Designing a nanobody against a Campylobacter concisus methyltransferase

A strand lysine, set between a phenylalanine and an isoleucine, gave this site its character by placing a long, positively charged side chain between two hydrophobic neighbors. The target was a class I SAM-dependent methyltransferase from Campylobacter concisus, possibly just one domain of it, and the binder was a nanobody of 115 residues. Every structure described here was computed, and each gain, loss or lack of change was an estimate rather than a measurement.

Target sequence: MAVFESYYNDFYKELSKIDMQNNSFSKIEDMLPKLYGNEEFLDIGCGYGSVSYELIKKGFSVSGVEINNEALKVLLDRGFKIYKKDISESLNINERFNIVLLLDVLEHVFDPMRLLEESVKLINRDNNDINAGGGVYHN

Starting nanobody: EVQLVESGGGLVQAGESLRLSCAASGSISSFDQIGWYRQPPGKQREGVAAIYSDGDTYYAESVKGRFAISKANAKNTVYLQMNSLRPEDTAVYYCKVFLRRSSYWGQGTQVTVSS

Predicted structure:
């Protein structure tokens, strides 16, 4: 953890310089369903949150899963609710969400199928218009 | 709905201490995340300290080792102990909580640190 976290801290510092200047929401906008305005999002492995921060600015509820201290500083500033968890381990999140995002994450975990299976369990399945487009969205 | 009221701000000299309090109308044991933010004059609001859902704390580098966040569930109150204050700590301080799907802000308390 300490050595791995230190490497990720340096990496995130460089990303935050770029990420804070621009966002890439337009790259994922086409993959998302019709949004009603009150969807609840979970961004797993959200990094600095540059993509889903656009959702926060639009008034959506966005939670993030992240453990890296440099990212947590930026996420706190951006108004995220944070689950401070290592995505390589069980998430144990008791909340449900309309949309779960896995952006640039699956190639970095040892067991992506486990993470996908956990993500599906976090989807709110109540029958309504919001949940009809709900699900796990990944790249 | 949760109501939050900050108190304990004021004018102090550099090197002194203050303790901010945030009284909550709801049970703070139910809050998923609790944080202190500050807005320095003419600047964006920034995160200062947080208690996450797992109980771990976070501190901004500028305050690490000088500030301490805590909560007293029996008093429904969140605290920010601020030691070794510096002029750059001058700001309006806000508490923020997350409860389930919502977040709530207090009205803020002014802290002014003179040199």
């Amino acid at each position: 953890m300490a050595v791995f976290e230190s490497y990720y801290n340096d990496f995130y510092k460089e990303l935050s310089k770029i990420d804070m200047q621009n966002n890439s929401f337009s790259k994922i906008e086409d993959m998302l369903p019709k949004l009603y305005g009150n969807e609840e999002f979970l961004d797993i492995g959200c990094g600095y949150g540059s993509v889903s921060y656009e959702l926060i600015k639009k008034g959506f509820s966005v939670s993030g899963v992240e453990i890296n201290n440099e990212a947590l500083k930026v996420l706190l500033d951006r108004g995220f609710k944070i689950y401070k968890k290592d995505i390589s381990e069980s998430l144990n999140i008791n909340e449900r969400f309309n949309i779960v995002l896995l952006l640039d994450v699956l190639e970095h975990v040892f067991d992506p199928m486990r993470l996908l299976e956990e993500s599906v369990k976090l989807i709110n399945r109540d029958n309504n218009d919001i949940n009809a487009g709900g699900g796990v969205y990944h790249n | 709905e949760v109501q939050l009221v900050e108190s304990g701000g004021g004018l102090v000299q550099a090197g002194e201490s203050l303790r901010l309090s945030c009284a909550a109308s709801g049970s703070i044991s139910s809050f998923d995340q609790i944080g202190w933010y500050r807005q320095p004059p003419g600047k964006q609001r920034e995160g200062v300290a947080a208690i996450y859902s797992d109980g771990d704390t976070y501190y901004a580098e500028s305050v690490k080792g000088r500030f301490a966040i805590s909560k007293a569930n029996a008093k429904n109150t969140v605290y920010l102990q601020m030691n070794s204050l510096r002029p750059e700590d001058t700001a309006v301080y806000y508490c923020k909580v997350f409860l389930r799907r919502s977040s709530y802000w207090g009205q803020g308390t002014q802290v002014t640190v003179s040199s």

Numbering runs sequentially along each chain, with no antibody scheme. The lysine was target Lys81, and in the starting model binder Asp32 and Phe98 both lay against it. Binder Gln33 hydrogen bonded to the backbone of its neighbors, Phe80 and Ile82. On one side, CDR2 and framework residues met target Lys84 and a helix carrying Lys73, Leu76 and Asp77. On the other, Arg101 of CDR3 reached target Glu40. Each variant added one mutation to the baseline, meaning the best design up to that point.

The first variant changed phenylalanine 98 to leucine, and computed binding fell sharply. In CDR3, the ring had rested against target Phe80 and Lys81, whereas the leucine variant could not be docked with confidence. Leucine is hydrophobic too, but it is smaller and lacks a flat face, so hydrophobicity alone was probably not enough here.

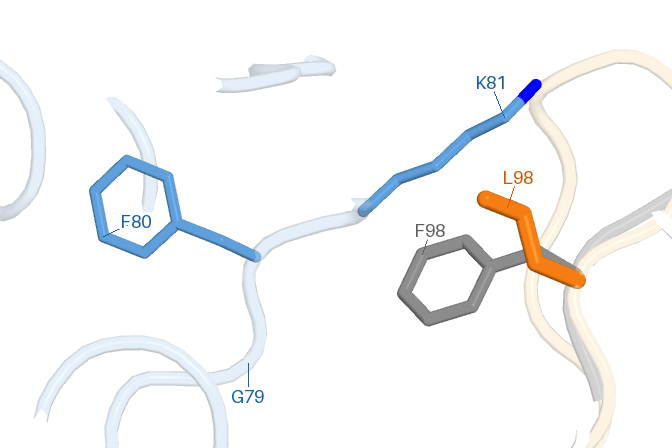
Phenylalanine 98 to leucine, overlaid on the earlier pose near target Gly79, Phe80 and Lys81, with the old side chain gray, the new one orange and target residues blue. The close-ups each come from a single predicted structure, whose polar contacts are dashed; the text goes by what most predictions agree on, which may be fewer bonds.

Changing arginine 101 to tyrosine was predicted to weaken binding greatly. The arginine had packed against target Glu40 and formed a salt bridge with it. With tyrosine there was no reliable model of the complex to inspect. The mutation both removed a charge and replaced a flexible chain with a rigid ring, and this variant alone could not separate the two effects.

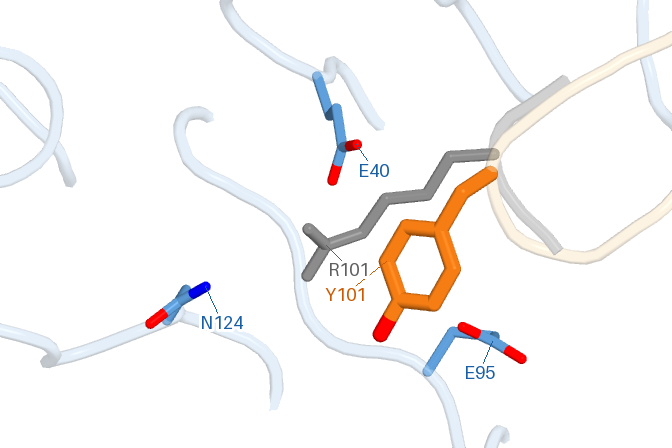
Arginine 101 to tyrosine, superimposed on the earlier pose, with target Glu40, Glu95 and Asn124.

Aspartate 32 to serine, in CDR1, left computed binding about where it was. The aspartate had made a salt bridge with target Lys81, but it also sat near the like charge of target Glu95. Serine only grazed the lysine. Losing an attraction and a repulsion together may have roughly cancelled out, and the baseline kept its aspartate.

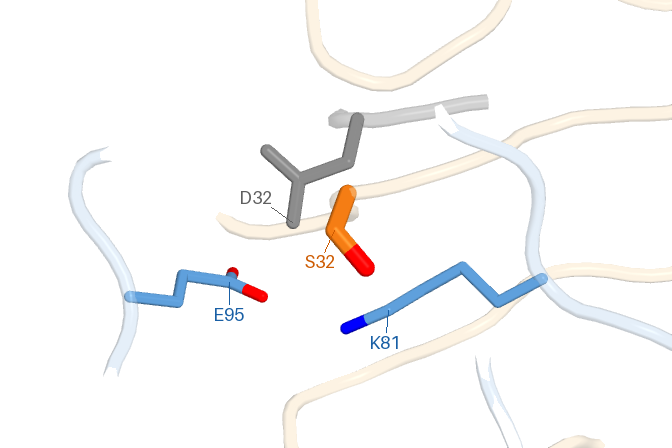
Aspartate 32 to serine, shown with target Lys81 and Glu95.

Mutating tyrosine 58 to aspartate also made no real predicted difference. This CDR2 ring had lain on Lys73 and Leu76 of the target helix, while the aspartate formed a salt bridge with target Lys84. Binder Glu61 picked up a salt bridge to Lys73, but binder Tyr37 lost its hold on Leu76 and binder Tyr52 came away from Ile82. The variant seemed to trade packing for charge pairing at about even value, and it was not adopted.

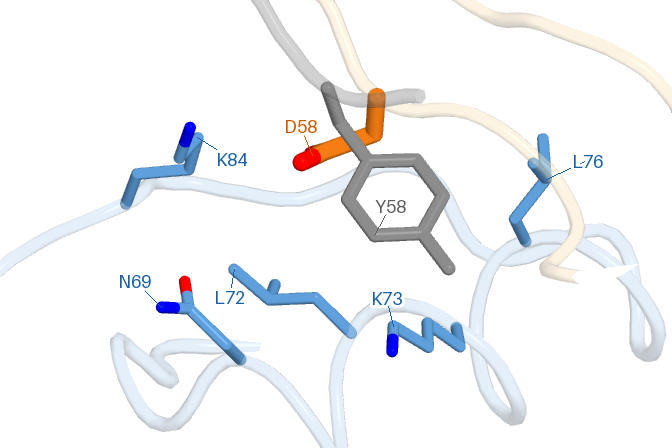
Tyrosine 58 to aspartate, with target Asn69, Leu72, Lys73, Leu76 and Lys84.

Aspartate 54 to asparagine gave a predicted gain. The aspartate, also in CDR2, had made only marginal contact with target Lys84, whereas the asparagine hydrogen bonded to that residue's backbone. The two side chains are almost the same size, but an amide can donate a hydrogen bond as well as accept one, which may have suited the exposed edge of the strand. This variant became the baseline.

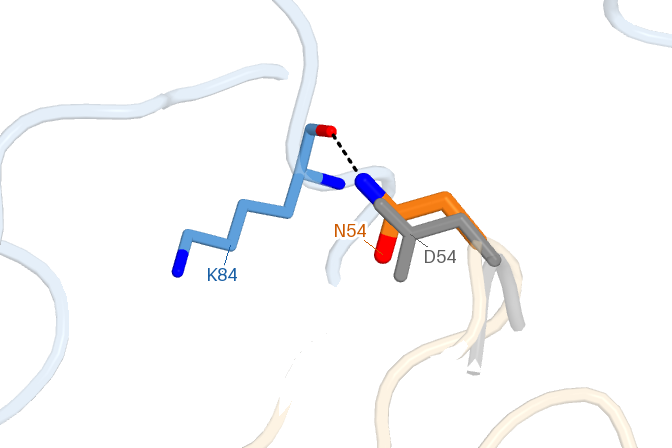
Aspartate 54 to asparagine beside target Lys84.

With tyrosine 52 changed to isoleucine, computed binding went up again. In the baseline, this CDR2 tyrosine had covered target Leu72, Ile82 and Lys84. Isoleucine kept Ile82 and Lys84 and exchanged Leu72 for Leu76, so a compact, branched side chain plausibly fitted better between helix and strand.

Its surroundings shifted too. Binder Gln33 now packed against Lys81, and binder Tyr58 left Lys73 and hydrogen bonded to target Asn69 and Lys84. Binder Tyr37 stopped packing on Leu76, and the new hydrogen bond from Asn54 disappeared, a reminder that the contact accompanying one gain need not survive the next. Ile52 was carried forward together with Asn54.

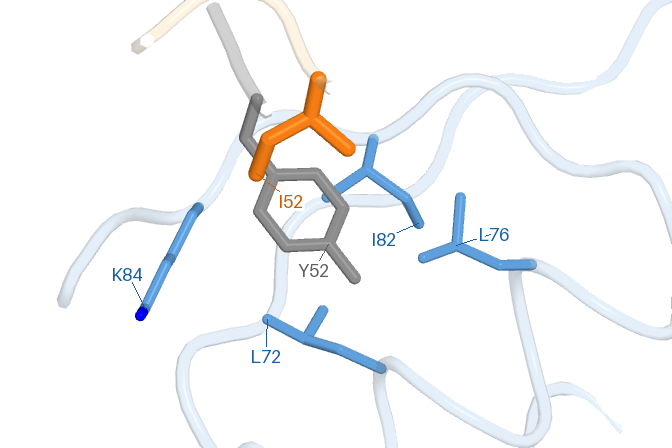
Tyrosine 52 to isoleucine among target Leu72, Leu76, Ile82 and Lys84.

Arginine 101 to glutamate produced a large predicted loss. In the updated baseline, the arginine formed salt bridges with target Glu40 and Glu95, packed against them and Phe97, and hydrogen bonded to the backbone of Arg96, while its own backbone bonded to Ser61. The glutamate variant gave no trustworthy pose. A negative charge placed between two target carboxylates would be expected to repel both, which was the likeliest explanation.

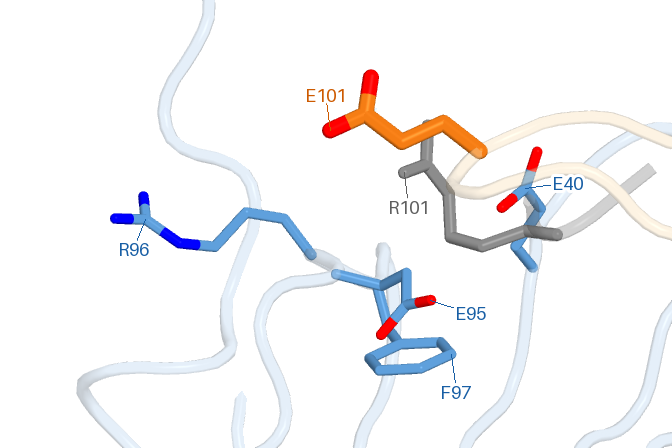
Arginine 101 to glutamate, with target Glu40, Glu95, Arg96 and Phe97.

Computed binding went down when aspartate 56 was changed to threonine. The CDR2 aspartate had paired with the charge of target Lys84, and threonine found no lasting contact. Binder Ile52 also lost Lys84, and binder Tyr58 lost its hydrogen bond to Asn69 and its packing on Leu72. New contacts from binder Tyr37 to Gly79, Ser102 to Glu40 and Ser103 to Ser61 did not make up for this. The salt bridge may have helped hold that part of CDR2 in place, and Asp56 stayed.

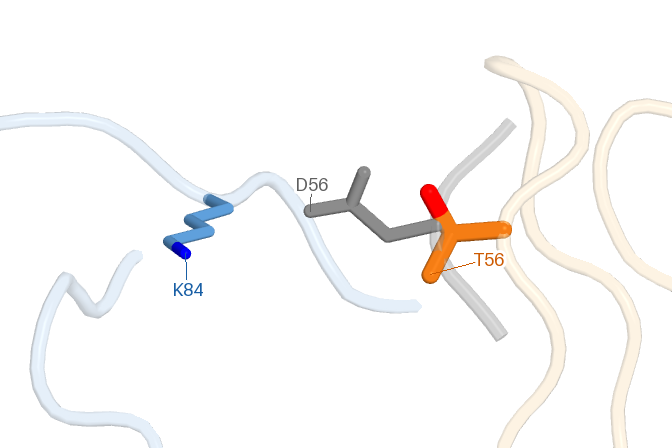
Aspartate 56 to threonine near target Lys84.

For phenylalanine 98 to serine, the prediction was a steep drop in binding. Serine still touched target Lys81, but the packing against Phe80 was gone. Together with the leucine result, this suggested that the position needed a broad aromatic surface able to span both target residues. Neither smaller side chain, greasy or polar, could stand in for the ring.

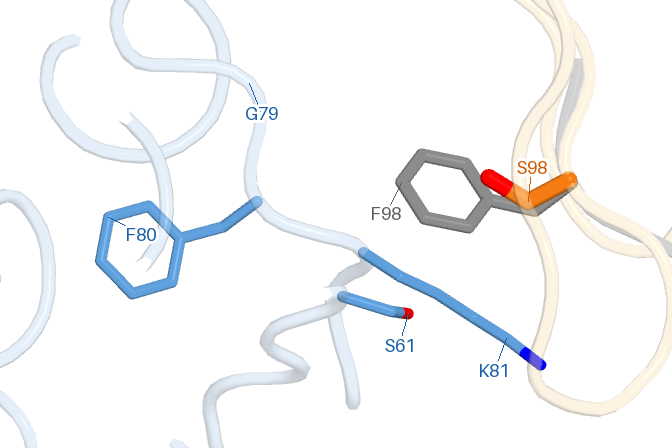
Phenylalanine 98 to serine, with target Ser61, Gly79, Phe80 and Lys81.

Arginine 101 to leucine was predicted to strengthen binding. Leucine gave up the salt bridges to target Glu40 and Glu95 and the hydrogen bond to the Arg96 backbone. It still packed against both glutamates and Phe97, kept the backbone bond to Ser61, and added packing on Lys81. Meanwhile, binder Arg100 took over the salt bridge to Glu40, and binder Tyr58 packed against Asn69.

Charged side chains have hydrocarbon stems, and those stems, together with Phe97, apparently offered a good seat for a medium-sized aliphatic residue. Positive charge at 101 was therefore dispensable when a neighbor could supply it, which pointed to shape as tyrosine's earlier problem. Leu101 joined the baseline.

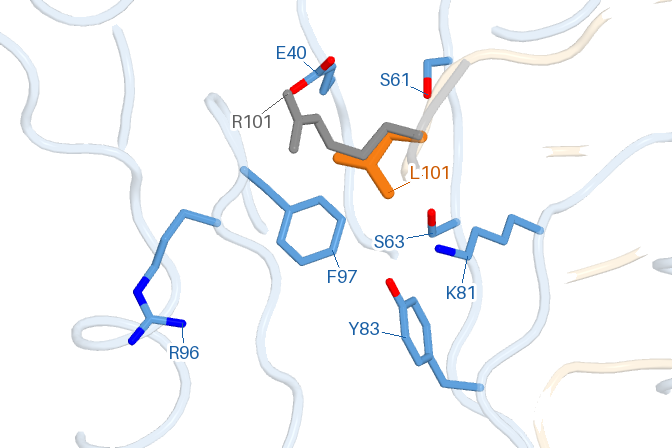
Arginine 101 to leucine, with the old binder laid onto the new pose, among target Glu40, Ser61, Ser63, Lys81, Tyr83, Arg96 and Phe97.

Tyrosine 59 to phenylalanine was neutral for predicted binding. Either ring at this CDR2 position made only glancing contact with target Lys73, so the hydroxyl seemed to have little to do at the interface. Binder Glu61 formed a salt bridge with Lys73 in the variant, without any evident benefit. The tyrosine was retained.

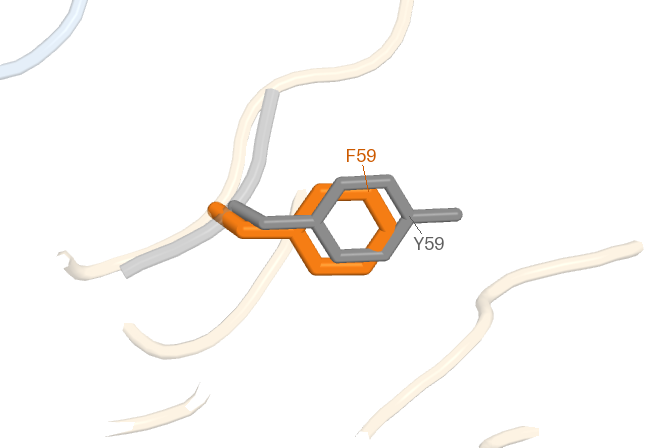
Tyrosine 59 to phenylalanine, with no target residue near enough to be drawn.

Changing aspartate 32 to lysine brought a predicted loss. The lysine still packed against target Lys81, and binder Gln33 gained packing on Ile82, but the salt bridge was gone. Since serine had lost that bridge without harm, the more likely cause was the long, positive side chain now lying beside Lys81. The baseline was unchanged.

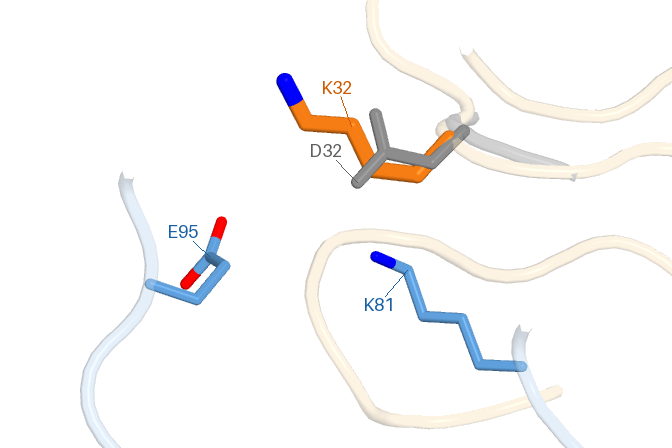
Aspartate 32 to lysine, alongside target Lys81 and Glu95.

Glutamine 33 to aspartate lowered computed binding by a wide margin. This CDR1 glutamine had hydrogen bonded to the backbone of target Phe80 and Ile82 while lying against Lys81. No dependable pose emerged for the variant. Aspartate is shorter and has no side-chain donor for a backbone carbonyl, so it probably could not reproduce those bonds, however attractive an acid near Lys81 might look.

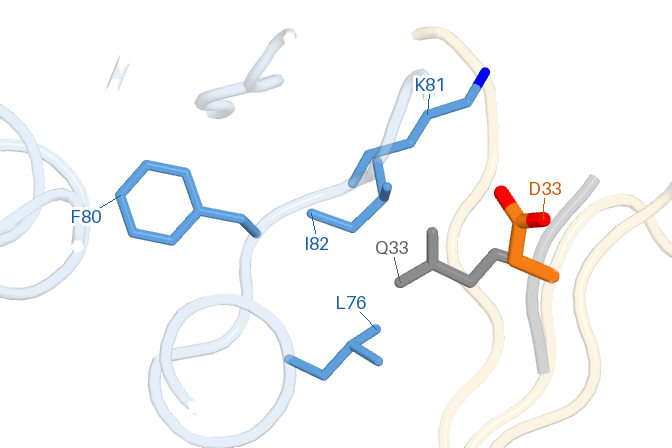
Glutamine 33 to aspartate, placed on the earlier pose, with target Leu76, Phe80, Lys81 and Ile82.

After tyrosine 58 was changed to tryptophan, computed binding held roughly steady. Tyrosine had hydrogen bonded to target Asn69 and Lys84 and packed on Asn69, Leu72 and Leu76, while tryptophan lay on Lys73 and Leu76. Binder Ser53 gained a hydrogen bond to the Ile82 backbone and packing on Tyr83, but binder Ile52 lost Leu76 and Asp56 lost its salt bridge to Lys84. As with aspartate at 58, the interface appeared to rearrange at little net cost, so that even the Asp56 bridge could be offset. Tyr58 remained.

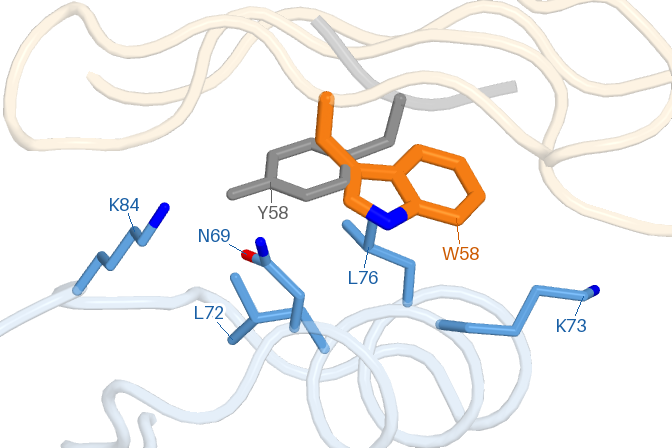
Tyrosine 58 to tryptophan, shown with target Asn69, Leu72, Lys73, Leu76 and Lys84.

Aspartate 32 to serine, repeated on the current baseline, again had no appreciable effect on predicted binding. This time the serine hydrogen bonded to target Lys81 in place of the salt bridge. Matching results in two backgrounds supported the idea that a small, neutral, polar residue served as well as the acid, although Asp32 was kept.

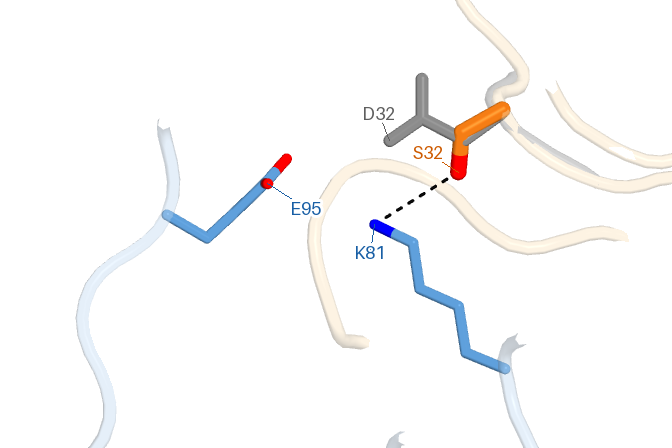
Aspartate 32 to serine in the later background, with target Lys81 and Glu95.

Leucine 101 to tryptophan was predicted to weaken binding severely. Tryptophan kept the backbone bond to target Ser61 and the packing on Glu40, Glu95 and Phe97, and it reached Arg96. However, it lost Lys81, and binder Arg100 lost its salt bridge to Glu40. Those changes only partly explained so large a drop, but the tyrosine result also suggested that a bulky ring fitted poorly here.

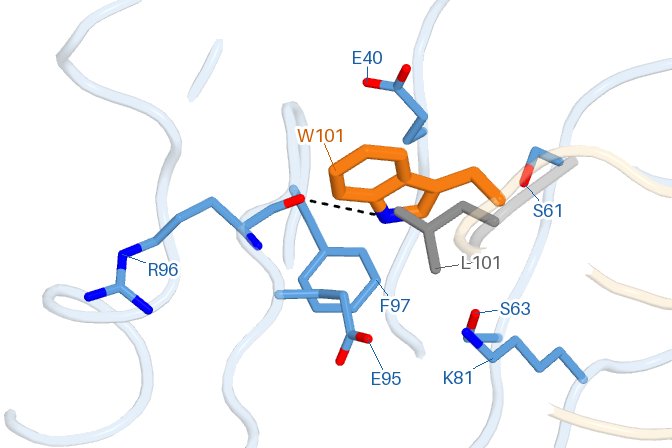
Leucine 101 to tryptophan among target Glu40, Ser61, Ser63, Lys81, Glu95, Arg96 and Phe97.

The best design overall carried three mutations: tyrosine 52 to isoleucine, aspartate 54 to asparagine and arginine 101 to leucine. Its predicted binding was far stronger than that of the starting nanobody, and its interface was modelled with confidence.

Final nanobody: EVQLVESGGGLVQAGESLRLSCAASGSISSFDQIGWYRQPPGKQREGVAAIISNGDTYYAESVKGRFAISKANAKNTVYLQMNSLRPEDTAVYYCKVFLRLSSYWGQGTQVTVSS

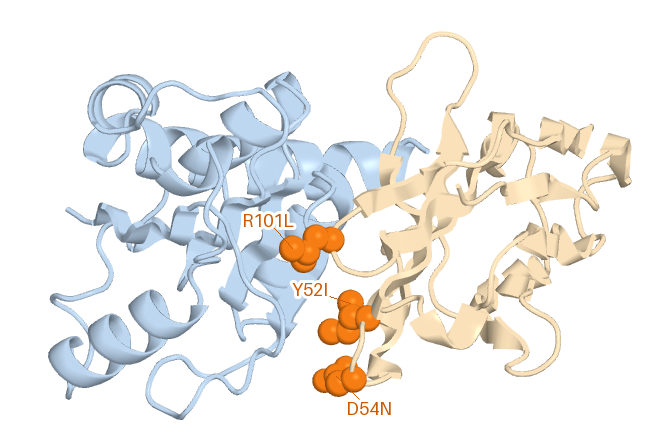
The whole final complex, with the target pale blue, the binder pale orange and the side chains that differ from the start as orange spheres.

Taken together, the predictions favored a binder built around target Phe80, Lys81 and Ile82, with the aromatic ring of Phe98 on the first two and the long amide of Gln33 bonding to the backbone. Toward the helix they favored a branched hydrophobic residue at binder 52 against Leu76 and Ile82, an acid at 56 facing Lys84, and asparagine over aspartate at 54, although its hydrogen bond did not persist. Toward Glu40, Glu95 and Phe97 they favored leucine at binder 101, with Arg100 supplying the positive charge. Binder Tyr37, Gly47 and Ala50 also met the helix in the final model but were never varied.

Binder positions 58 and 59 tolerated the replacements tried, and 32 accepted aspartate or serine. The changes to avoid, according to the predictions, were a smaller side chain at 98, aspartate at 33, threonine at 56, a positive charge at 32, and either an acid or a bulky aromatic ring at 101.